# Side-chain requirements for a minibinder against L-alanyl-D-glutamate peptidase

This site on L-alanyl-D-glutamate peptidase from Bacillales places aromatic rings beside charged side chains, amides and exposed loop backbone. The chemical problem for a binder is to cover such a mixed surface while making up for the water it strips from polar groups.

Target sequence: MAFKMIYDTRNRTNLDKLADHTKVAAYKWYNYCINNQIQLLIYETIRTVAQQKQNVANGKSQTMKSYHLVGQALDWVLVDSKGNTLWNAYKTANGMKVINYAKSIGFVSGHDWGWDSPHLQYEHKGYGTDIFGKIKVDKGELTMSQYNELSAKIKELEEQLKNKANIKTDTVVDETHMESWDWAIAQGIIKGDGKSMNPTGALSRQQMATMLKRYHDKYIVK

Starting minibinder, 85 residues: MSKEFKKLLKRLDKVEMKFGFVYDEVKELIKNPKKLEKARKIAEDFLEEARKLVEELKEYDPEETQVAKDFASGAEFLLEFIKSQ

This is the structural model for those sequences.
């Protein structure tokens, strides 16, 4: 069966909120997870200052510079085949694949801090240095335009296939061709494909060359 | 869609956003052993909120219920992590 990311829509909604260079790296990382059949949930990316103040105890937030505030971080967790989050799975083979790949393309992982395994941050040129809305990001999915183009080409090819000589051959020889057909078989010029004689079947250039050589060998060269 | 279900979905969106803050706050507080009980309280309050949402969503949509369960599971993990400190 083809792999399907259970939380694909939710994941992409969160990834789309990221700053430009972070989003490029994050989609490269996300596509790696998909290509390796690794289920995960991306549950936070950007965070507003208002949201931070509303949910954090007063007095301790003054010194926190979260890369989430500047669109340069994401939080993730592995998911099983039923959609359950696996909060203890960061040290498993799949957890380490996700972390190691992210690091290989420029993320810093909170796993290395010993306590924040869900956290990936993309420092770029430093805190708050990434930009928004200036870079087109390849998300690894077909655009509607690309999908429509491919669909149209498939339909065109299907019509071309139908318009080539008959793929399903008729075994009945038309009356107007019967004398010539019978003669060509009797002379060994037409031999069929071992299943049928294919009287209405398409003739390839290679088959034509073979029939011409049979005629030549029989009637021209002694 | 019912008015009640729409209200539950808005609460689920808030729970999802709040979890990131809860996780971050817990990770900061556990750096100081004297603040472990505060970290526990924060995670317990969130877990209670998420579990209530799970129970209310059960009557409406199994997929959204699973999302609420996932955040409840995250809070349970945080509580076990705090306990191990």
């Amino acid at each position: 069966m083809a792999f399907k990311m259970i939380y694909d829509t939710r994941n992409r909604t969160n990834l789309d909120k990221l700053a430009d260079h972070t989003k490029v790296a994050a989609y490269k990382w996300y596509n790696y997870c998909i290509n390796n059949q690794i289920q995960l949930l991306i549950y936070e990316t950007i965070r507003t200052v208002a949201q931070q103040k509303q949910n954090v105890a007063n007095g301790k937030s003054q010194t926190m510079k979260s890369y989430h505030l500047v669109g340069q971080a994401l939080d993730w967790v592995l998911v099983d085949s039923k959609g359950n989050t696996l909060w203890n799975a960061y040290k498993t083979a799949n957890g380490m694949k996700v972390i190691n790949y992210a690091k290989s393309i420029g993320f810093v992982s909170g796993h290395d801090w010993g306590w924040d395994s869900p956290h990936l941050q993309y420092e770029h040129k430093g805190y708050g240095t990434d930009i928004f809305g200036k870079i087109k990001v390849d998300k690894g999915e077909l655009t509607m335009s690309q999908y429509n183009e491919l669909s149209a080409k498939i339909k065109e090819l299907e019509e071309q296939l139908k318009n080539k000589a008959n793929i399903k051959t008729d075994t009945v020889v038309d009356e107007t061709h019967m004398e010539s057909w019978d003669w060509a078989i009797a002379q060994g010029i037409i031999k069929g494909d071992g299943k049928s004689m294919n009287p209405t079947g398409a003739l390839s250039r290679q088959q034509m060359a073979t029939m011409l050589k049979r005629y030549h060998d029989k009637y021209i060269v002694k | 869609m019912s008015k009640e279900f729409k209200k539950l979905l808005k609460r689920l969106d808030k729970v999802e956003m709040k979890f990131g803050f809860v996780y971050d706050e817990v990770k900061e507080l556990i750096k100081n052993p004297k603040k472990l009980e505060k970290a526990r309280k924060i995670a317990e309050d969130f877990l209670e909120e998420a579990r209530k949402l799970v129970e209310e969503l059960k009557e409406y949509d199994p997929e959204e219920t699973q999302v609420a369960k996932d955040f409840a599971s995250g809070a349970e993990f945080l509580l076990e992590f705090i306990k191990s400190q």

All structures and binding outcomes described here come from computation, not measurement. Each mutant carries one mutation and is compared with the baseline, the best design up to that point. Mutations are always in the binder.

## The loop after helix 1 and the face of helix 3

After Lys35Val, the binder is predicted to bind far more loosely, and the starting design remains the baseline. Binder Lys35 lies in a loop and has no stable contact with the target, yet the mutant cannot be placed reliably on the site. Contacts do not explain this result, although a β-branched valine may suit the loop's conformation poorly.

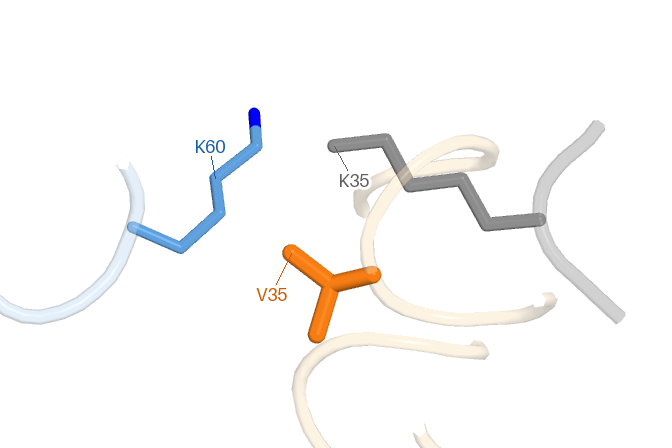
Lys35Val overlaid on the baseline pose near target Lys60, with the old side chain in gray, the new one in orange and the target residue in blue. Each close-up shows one of several predicted models, with close polar atoms joined by dashes; only those that persist from model to model count as bonds in the text.

For binding to the target, Asp70Phe is predicted to be strongly detrimental and is not kept. Binder Asp70, on helix 3, hydrogen-bonds to target Tyr7 and to the backbone of target Thr85. It also rests against Thr85 and bonds to it through its own backbone. A phenyl ring cannot supply the side-chain hydrogen bonds and needs more room, which may be why no well-defined complex emerges.

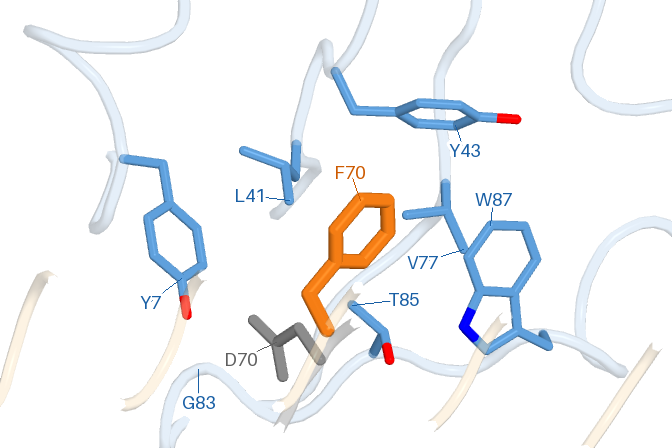
Asp70Phe with target Tyr7, Leu41, Tyr43, Thr85 and Trp87.

The Asp70Leu mutant is expected to bind the target far less tightly than the baseline and is set aside. Leucine branches at the same carbon as aspartate but ends in methyl groups, and the model finds no dependable binding mode for it. This suggests that losing the polar bonds to target Tyr7 and Thr85 is costly even without the bulk of a ring.

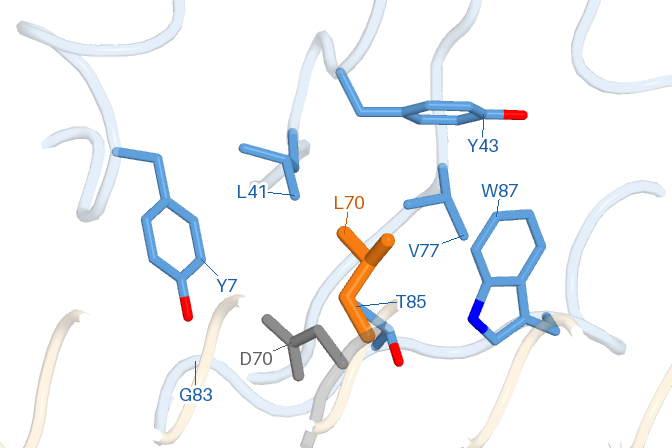
Asp70Leu with target Tyr7, Leu41, Val77, Thr85 and Trp87.

Upon Gln66Asp, the complex is expected to form far less readily, so glutamine stays. Binder Gln66, one turn from Asp70, lies against target Gly83 and hydrogen-bonds to target Asn84. The mutant's placement is uncertain. Aspartate is shorter, charged and lacks a side-chain hydrogen-bond donor, so it may be unable to engage this target loop.

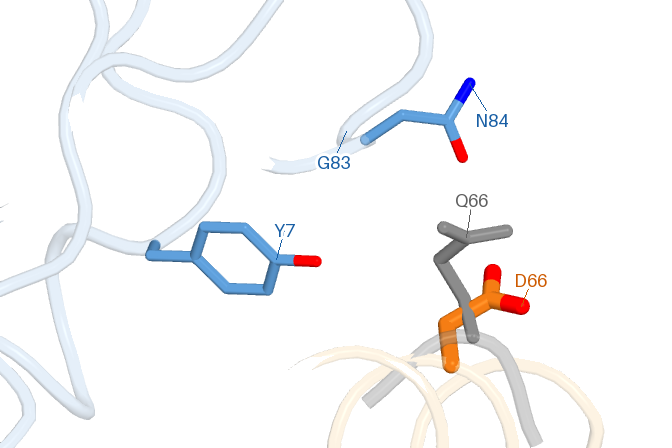
Gln66Asp with target Tyr7, Gly83 and Asn84.

The predicted effect of Asp70Met is that binding gets much weaker, and the baseline is unchanged. Methionine is flexible enough to adapt to many cavities, but it too yields no credible arrangement of the complex. Flexibility apparently cannot replace the hydrogen bonds to target Tyr7 and Thr85.

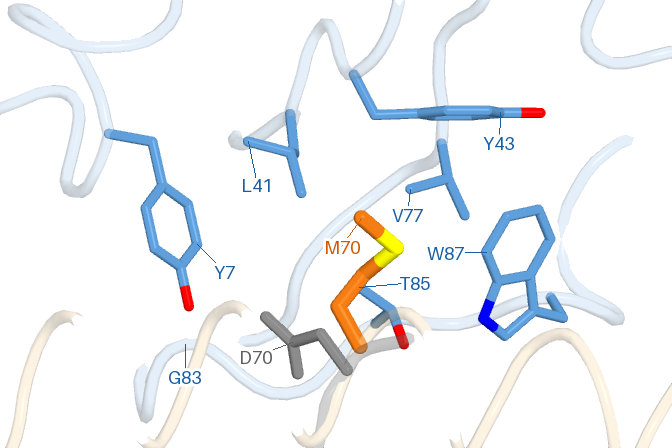
Asp70Met with target Tyr7, Leu41, Gly83, Thr85 and Trp87.

Modelled with the target, the Gly74Trp mutant is seemingly a far weaker binder and is discarded. Binder Gly74, on helix 3, only grazes target Trp87, and with tryptophan here the binder has no clear position. The absence of a side chain may be what lets the helix approach the target's indole ring.

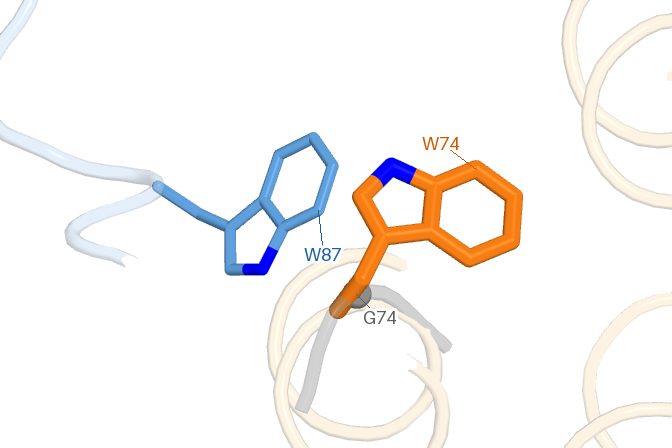
Gly74Trp overlaid on the baseline pose beside target Trp87.

## Helix 1 at the target's arginines, and position 70

After Phe21Leu, the binder is predicted to bind more tightly, and this mutant becomes the baseline. Binder Phe21, on helix 1, lies against target Arg47, Gln51, Gln52 and Asn55, and leucine retains all of these except Gln52. The smaller side chain may fit this polar surface more comfortably. A close approach between the like charges of binder Asp24 and target Asp116 also disappears in this model.

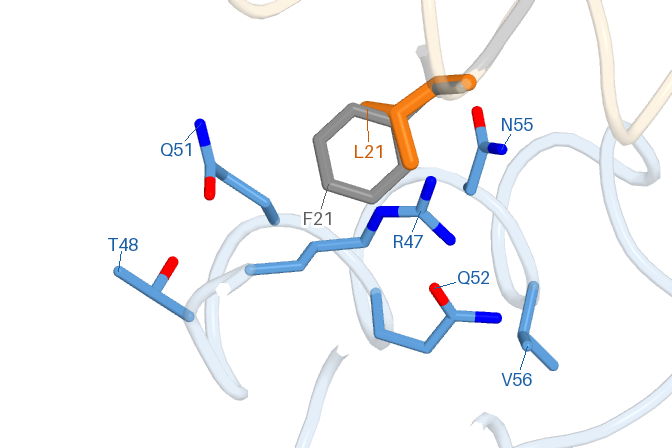
Phe21Leu with target Arg47, Gln51, Gln52 and Asn55.

For binding to the target, Asp70Asn is predicted to be about neutral, and aspartate is retained. Asparagine preserves the hydrogen bonds to target Tyr7 and Thr85, bonds to the backbone of target Gly83 and touches target Asn84, while its own backbone bonds to target Trp87. Binder Glu16 and Met17 also gain contacts, but binder Gln66 loses a bond to the Gly83 backbone. Shape and hydrogen bonding seem to matter more than charge at position 70.

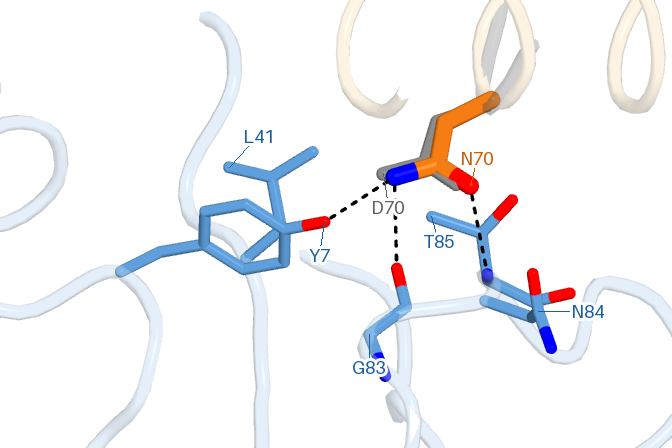
Asp70Asn with target Tyr7, Gly83, Asn84 and Thr85.

The Glu16Leu mutant is expected to bind far less tightly than the baseline and is dropped. Binder Glu16, on helix 1, forms a salt bridge with target Arg10, whereas the leucine mutant gives no trustworthy model of the complex. A hydrocarbon side chain presumably deprives the arginine of a polar partner.

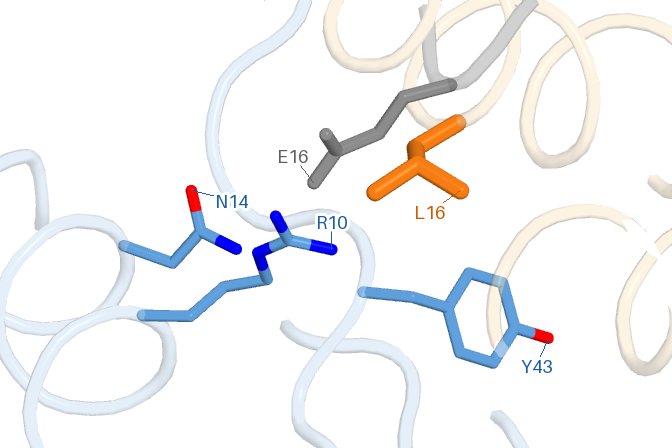
Glu16Leu with target Arg10, Asn14 and Tyr43.

Upon Glu16Ile, the complex is expected to form far less readily, and the baseline stands. The salt bridge is gone, and isoleucine makes only glancing contact with target Arg10 and Tyr43. On helix 3, binder Gln66 loses its hold on target Gly83, and the backbone of binder Asp70 no longer bonds to target Thr85. Position 16 may therefore help to seat both helices.

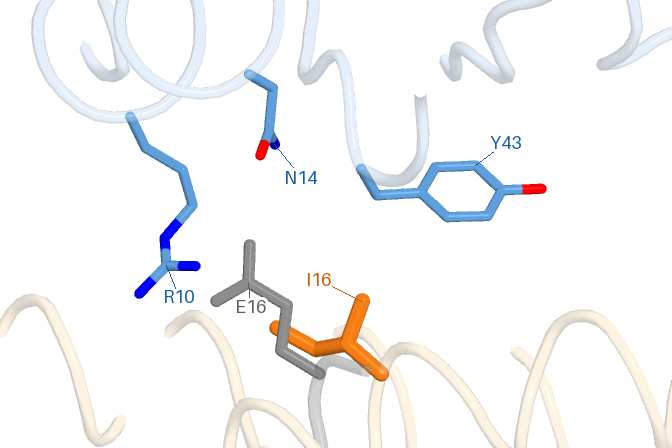
Glu16Ile with target Arg10, Asn14 and Tyr43.

The predicted effect of Asp70Tyr is that binding gets much weaker, so it is not carried forward. The binder cannot be positioned with confidence. Tyrosine does carry a hydrogen-bonding group, but at the far end of a rigid ring, probably too distant from the helix to reproduce aspartate's bonds with target Tyr7 and Thr85.

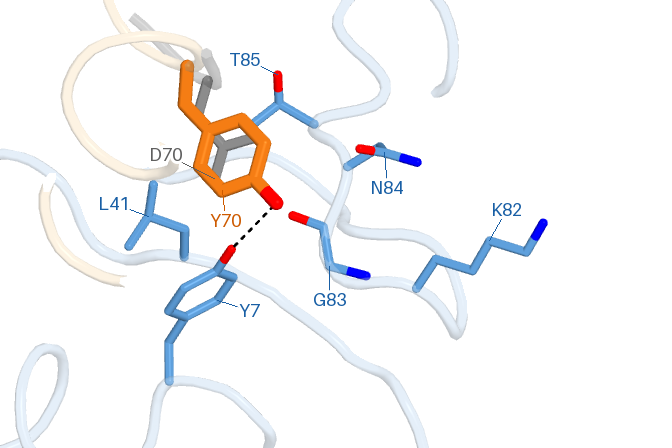
Asp70Tyr with target Tyr7, Lys82, Gly83, Asn84 and Thr85.

In the modelled complex, the Glu16Gln mutant appears to be a stronger binder and becomes the baseline, with Leu21 retained. Glutamine replaces the salt bridge with hydrogen bonds to target Arg10 and Asn14 and rests on target Tyr43. Binder Val67 also gains contact with target Tyr7. Together with the leucine and isoleucine mutants, this suggests that position 16 needs polarity and reach, but not charge. A neutral amide may also be easier to bury beside an aromatic ring.

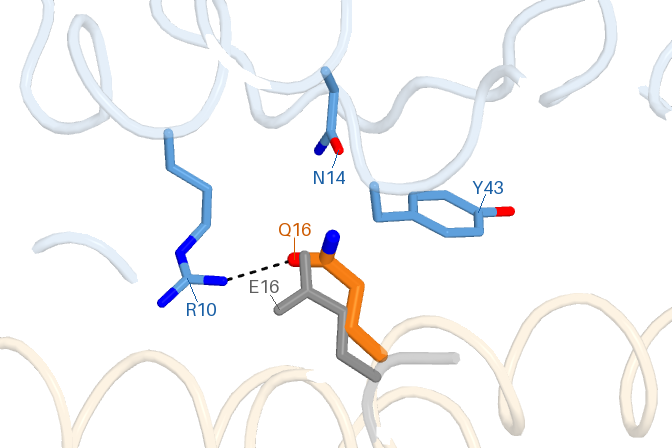
Glu16Gln with target Arg10, Asn14 and Tyr43.

After Asp24Glu, the binder is predicted to bind more loosely, and aspartate stays. Both residues form a salt bridge from helix 1 to target Arg47. Binder Asp24 is again close to target Asp116 in the current baseline, and glutamate avoids that pairing of like charges, so the contacts do not account for the loss. One possibility is that the longer side chain gives up more freedom to make the same bridge.

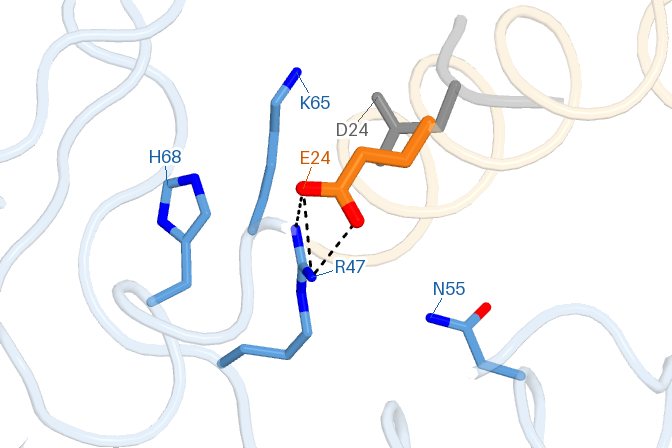
Asp24Glu with target Arg47, Asn55, Lys65 and His68.

## The periphery and the aromatic centre

For binding to the target, Phe81Lys is predicted to be beneficial, and it joins Leu21 and Gln16 in the baseline. Neither residue at this position, near the end of helix 3, contacts the target consistently. Elsewhere, binder Asp70 gains packing against target Asn84, and binder Gln16 loses its bond to target Asn14. These shifts offer no clear explanation, though lysine may suit a solvent-facing position better than phenylalanine does.

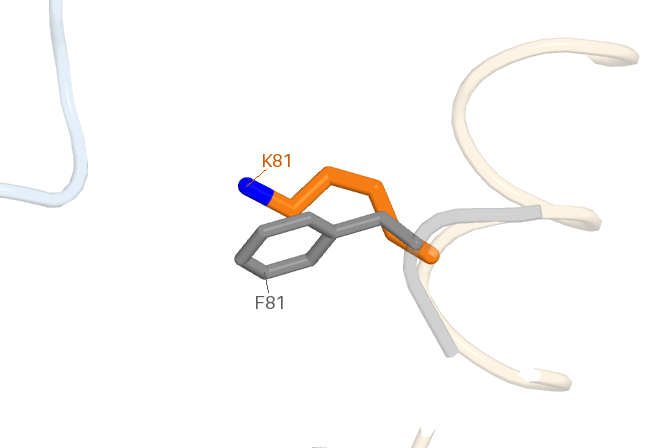
Phe81Lys, with no target residue near enough to be drawn.

On this baseline, the Asp70Asn mutant is expected to bind about as well as its parent and is not adopted. Asparagine keeps the contacts with target Tyr7, Asn84 and Thr85 and adds a bond from its backbone to target Trp87. Once more it bonds to the backbone of target Gly83 as binder Gln66 ceases to, an exchange that may leave little net gain.

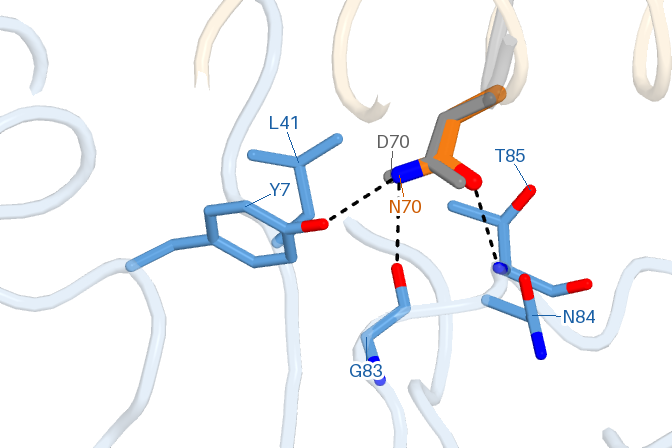
Asp70Asn with target Tyr7, Leu41, Gly83, Asn84 and Thr85.

Upon Phe19Ile, the complex is computed to form far less readily, so phenylalanine is kept. Both side chains reach from helix 1 to target Tyr43 and Trp87, so the identity of the partners does not explain the difference. A flat ring probably fits these aromatic residues more closely than the smaller, β-branched isoleucine can.

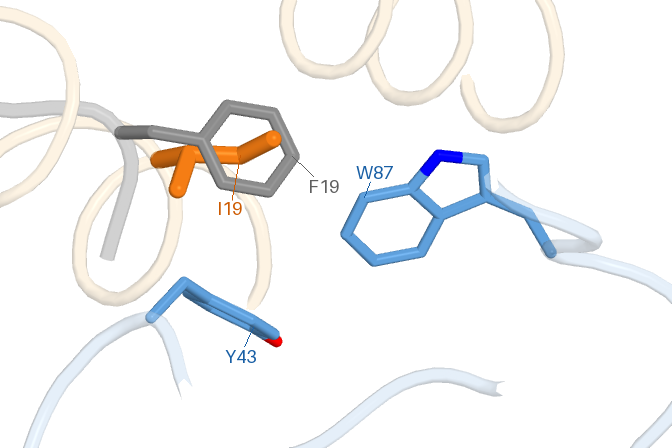
Phe19Ile with target Tyr43 and Trp87.

The expected effect of Met17Ser is that binding gets neither appreciably stronger nor weaker, and methionine remains. Either residue on helix 1 merely brushes target Glu44 and Gln51, consistent with a peripheral role. Binder Gln16 recovers its hydrogen bond to target Asn14 without evident benefit.

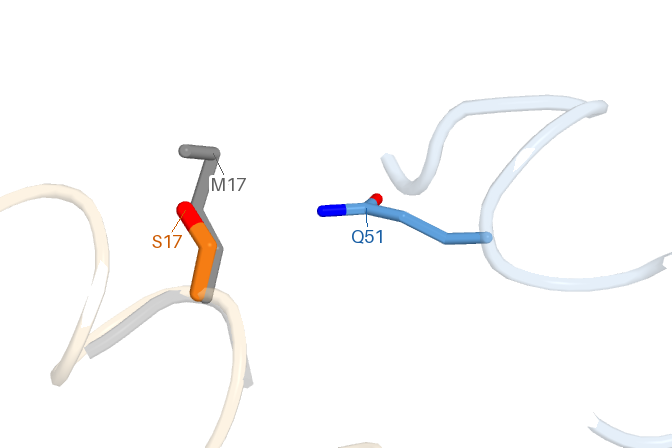
Met17Ser with target Gln51.

Modelled in the complex, the Asp70Thr mutant is seemingly a weaker binder and is not retained. Threonine lies against target Leu41, Thr85 and Trp87 and bonds to Trp87 through its backbone, but loses the hydrogen bonds to target Tyr7 and Thr85. Binder Ser73 forms new bonds to target Thr85 and Trp87. That compensation and threonine's small size may explain why the loss is milder than with the large substitutions here.

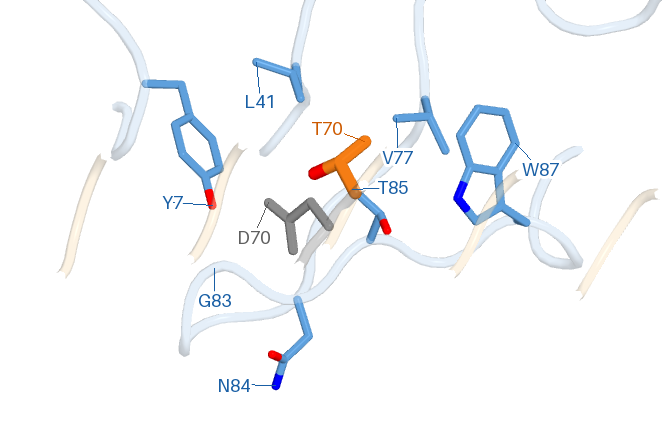
Asp70Thr with target Tyr7, Leu41, Asn84, Thr85 and Trp87.

## The whole interface

The best design combines Phe21Leu, Glu16Gln and Phe81Lys. It is predicted to bind far better than the starting design, and its interface is modelled with confidence.

Final sequence: MSKEFKKLLKRLDKVQMKFGLVYDEVKELIKNPKKLEKARKIAEDFLEEARKLVEELKEYDPEETQVAKDFASGAEFLLEKIKSQ

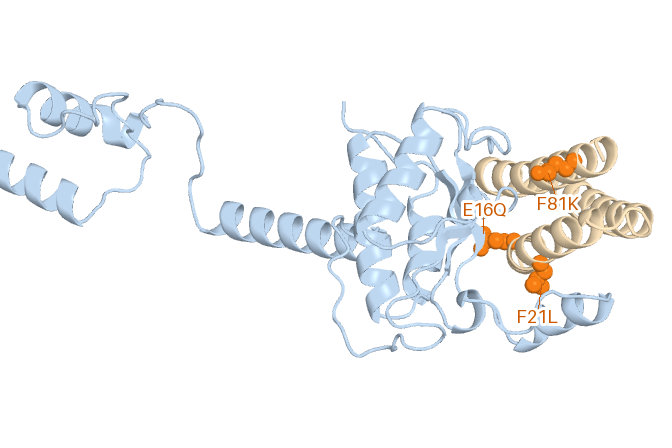
The final complex, with the target in pale blue, the binder in pale orange and binder Gln16, Leu21 and Lys81 as orange spheres.

The predictions favor aromatic packing flanked by polar side chains of particular lengths. On helix 1, they favor phenylalanine at position 19 against target Tyr43 and Trp87, and glutamine at 16 beside target Arg10. Near target Arg47, they prefer leucine to phenylalanine at 21 and aspartate to glutamate at 24. On helix 3, they favor aspartate or asparagine at 70 for target Tyr7 and Thr85, glutamine at 66 for target Gly83 and Asn84, and glycine over tryptophan at 74. Binder Glu64, Phe71 and Phe77 also meet target Arg10, Tyr43 and Trp87, respectively, although no mutant tests their contribution.

The predictions disfavor hydrophobic or bulky residues at binder position 70 and, less severely, threonine. They also count against branched hydrocarbon side chains at 16, isoleucine at 19 and aspartate at 66. Positions outside the contact surface matter too, with lysine favored over valine at 35 and over phenylalanine at 81.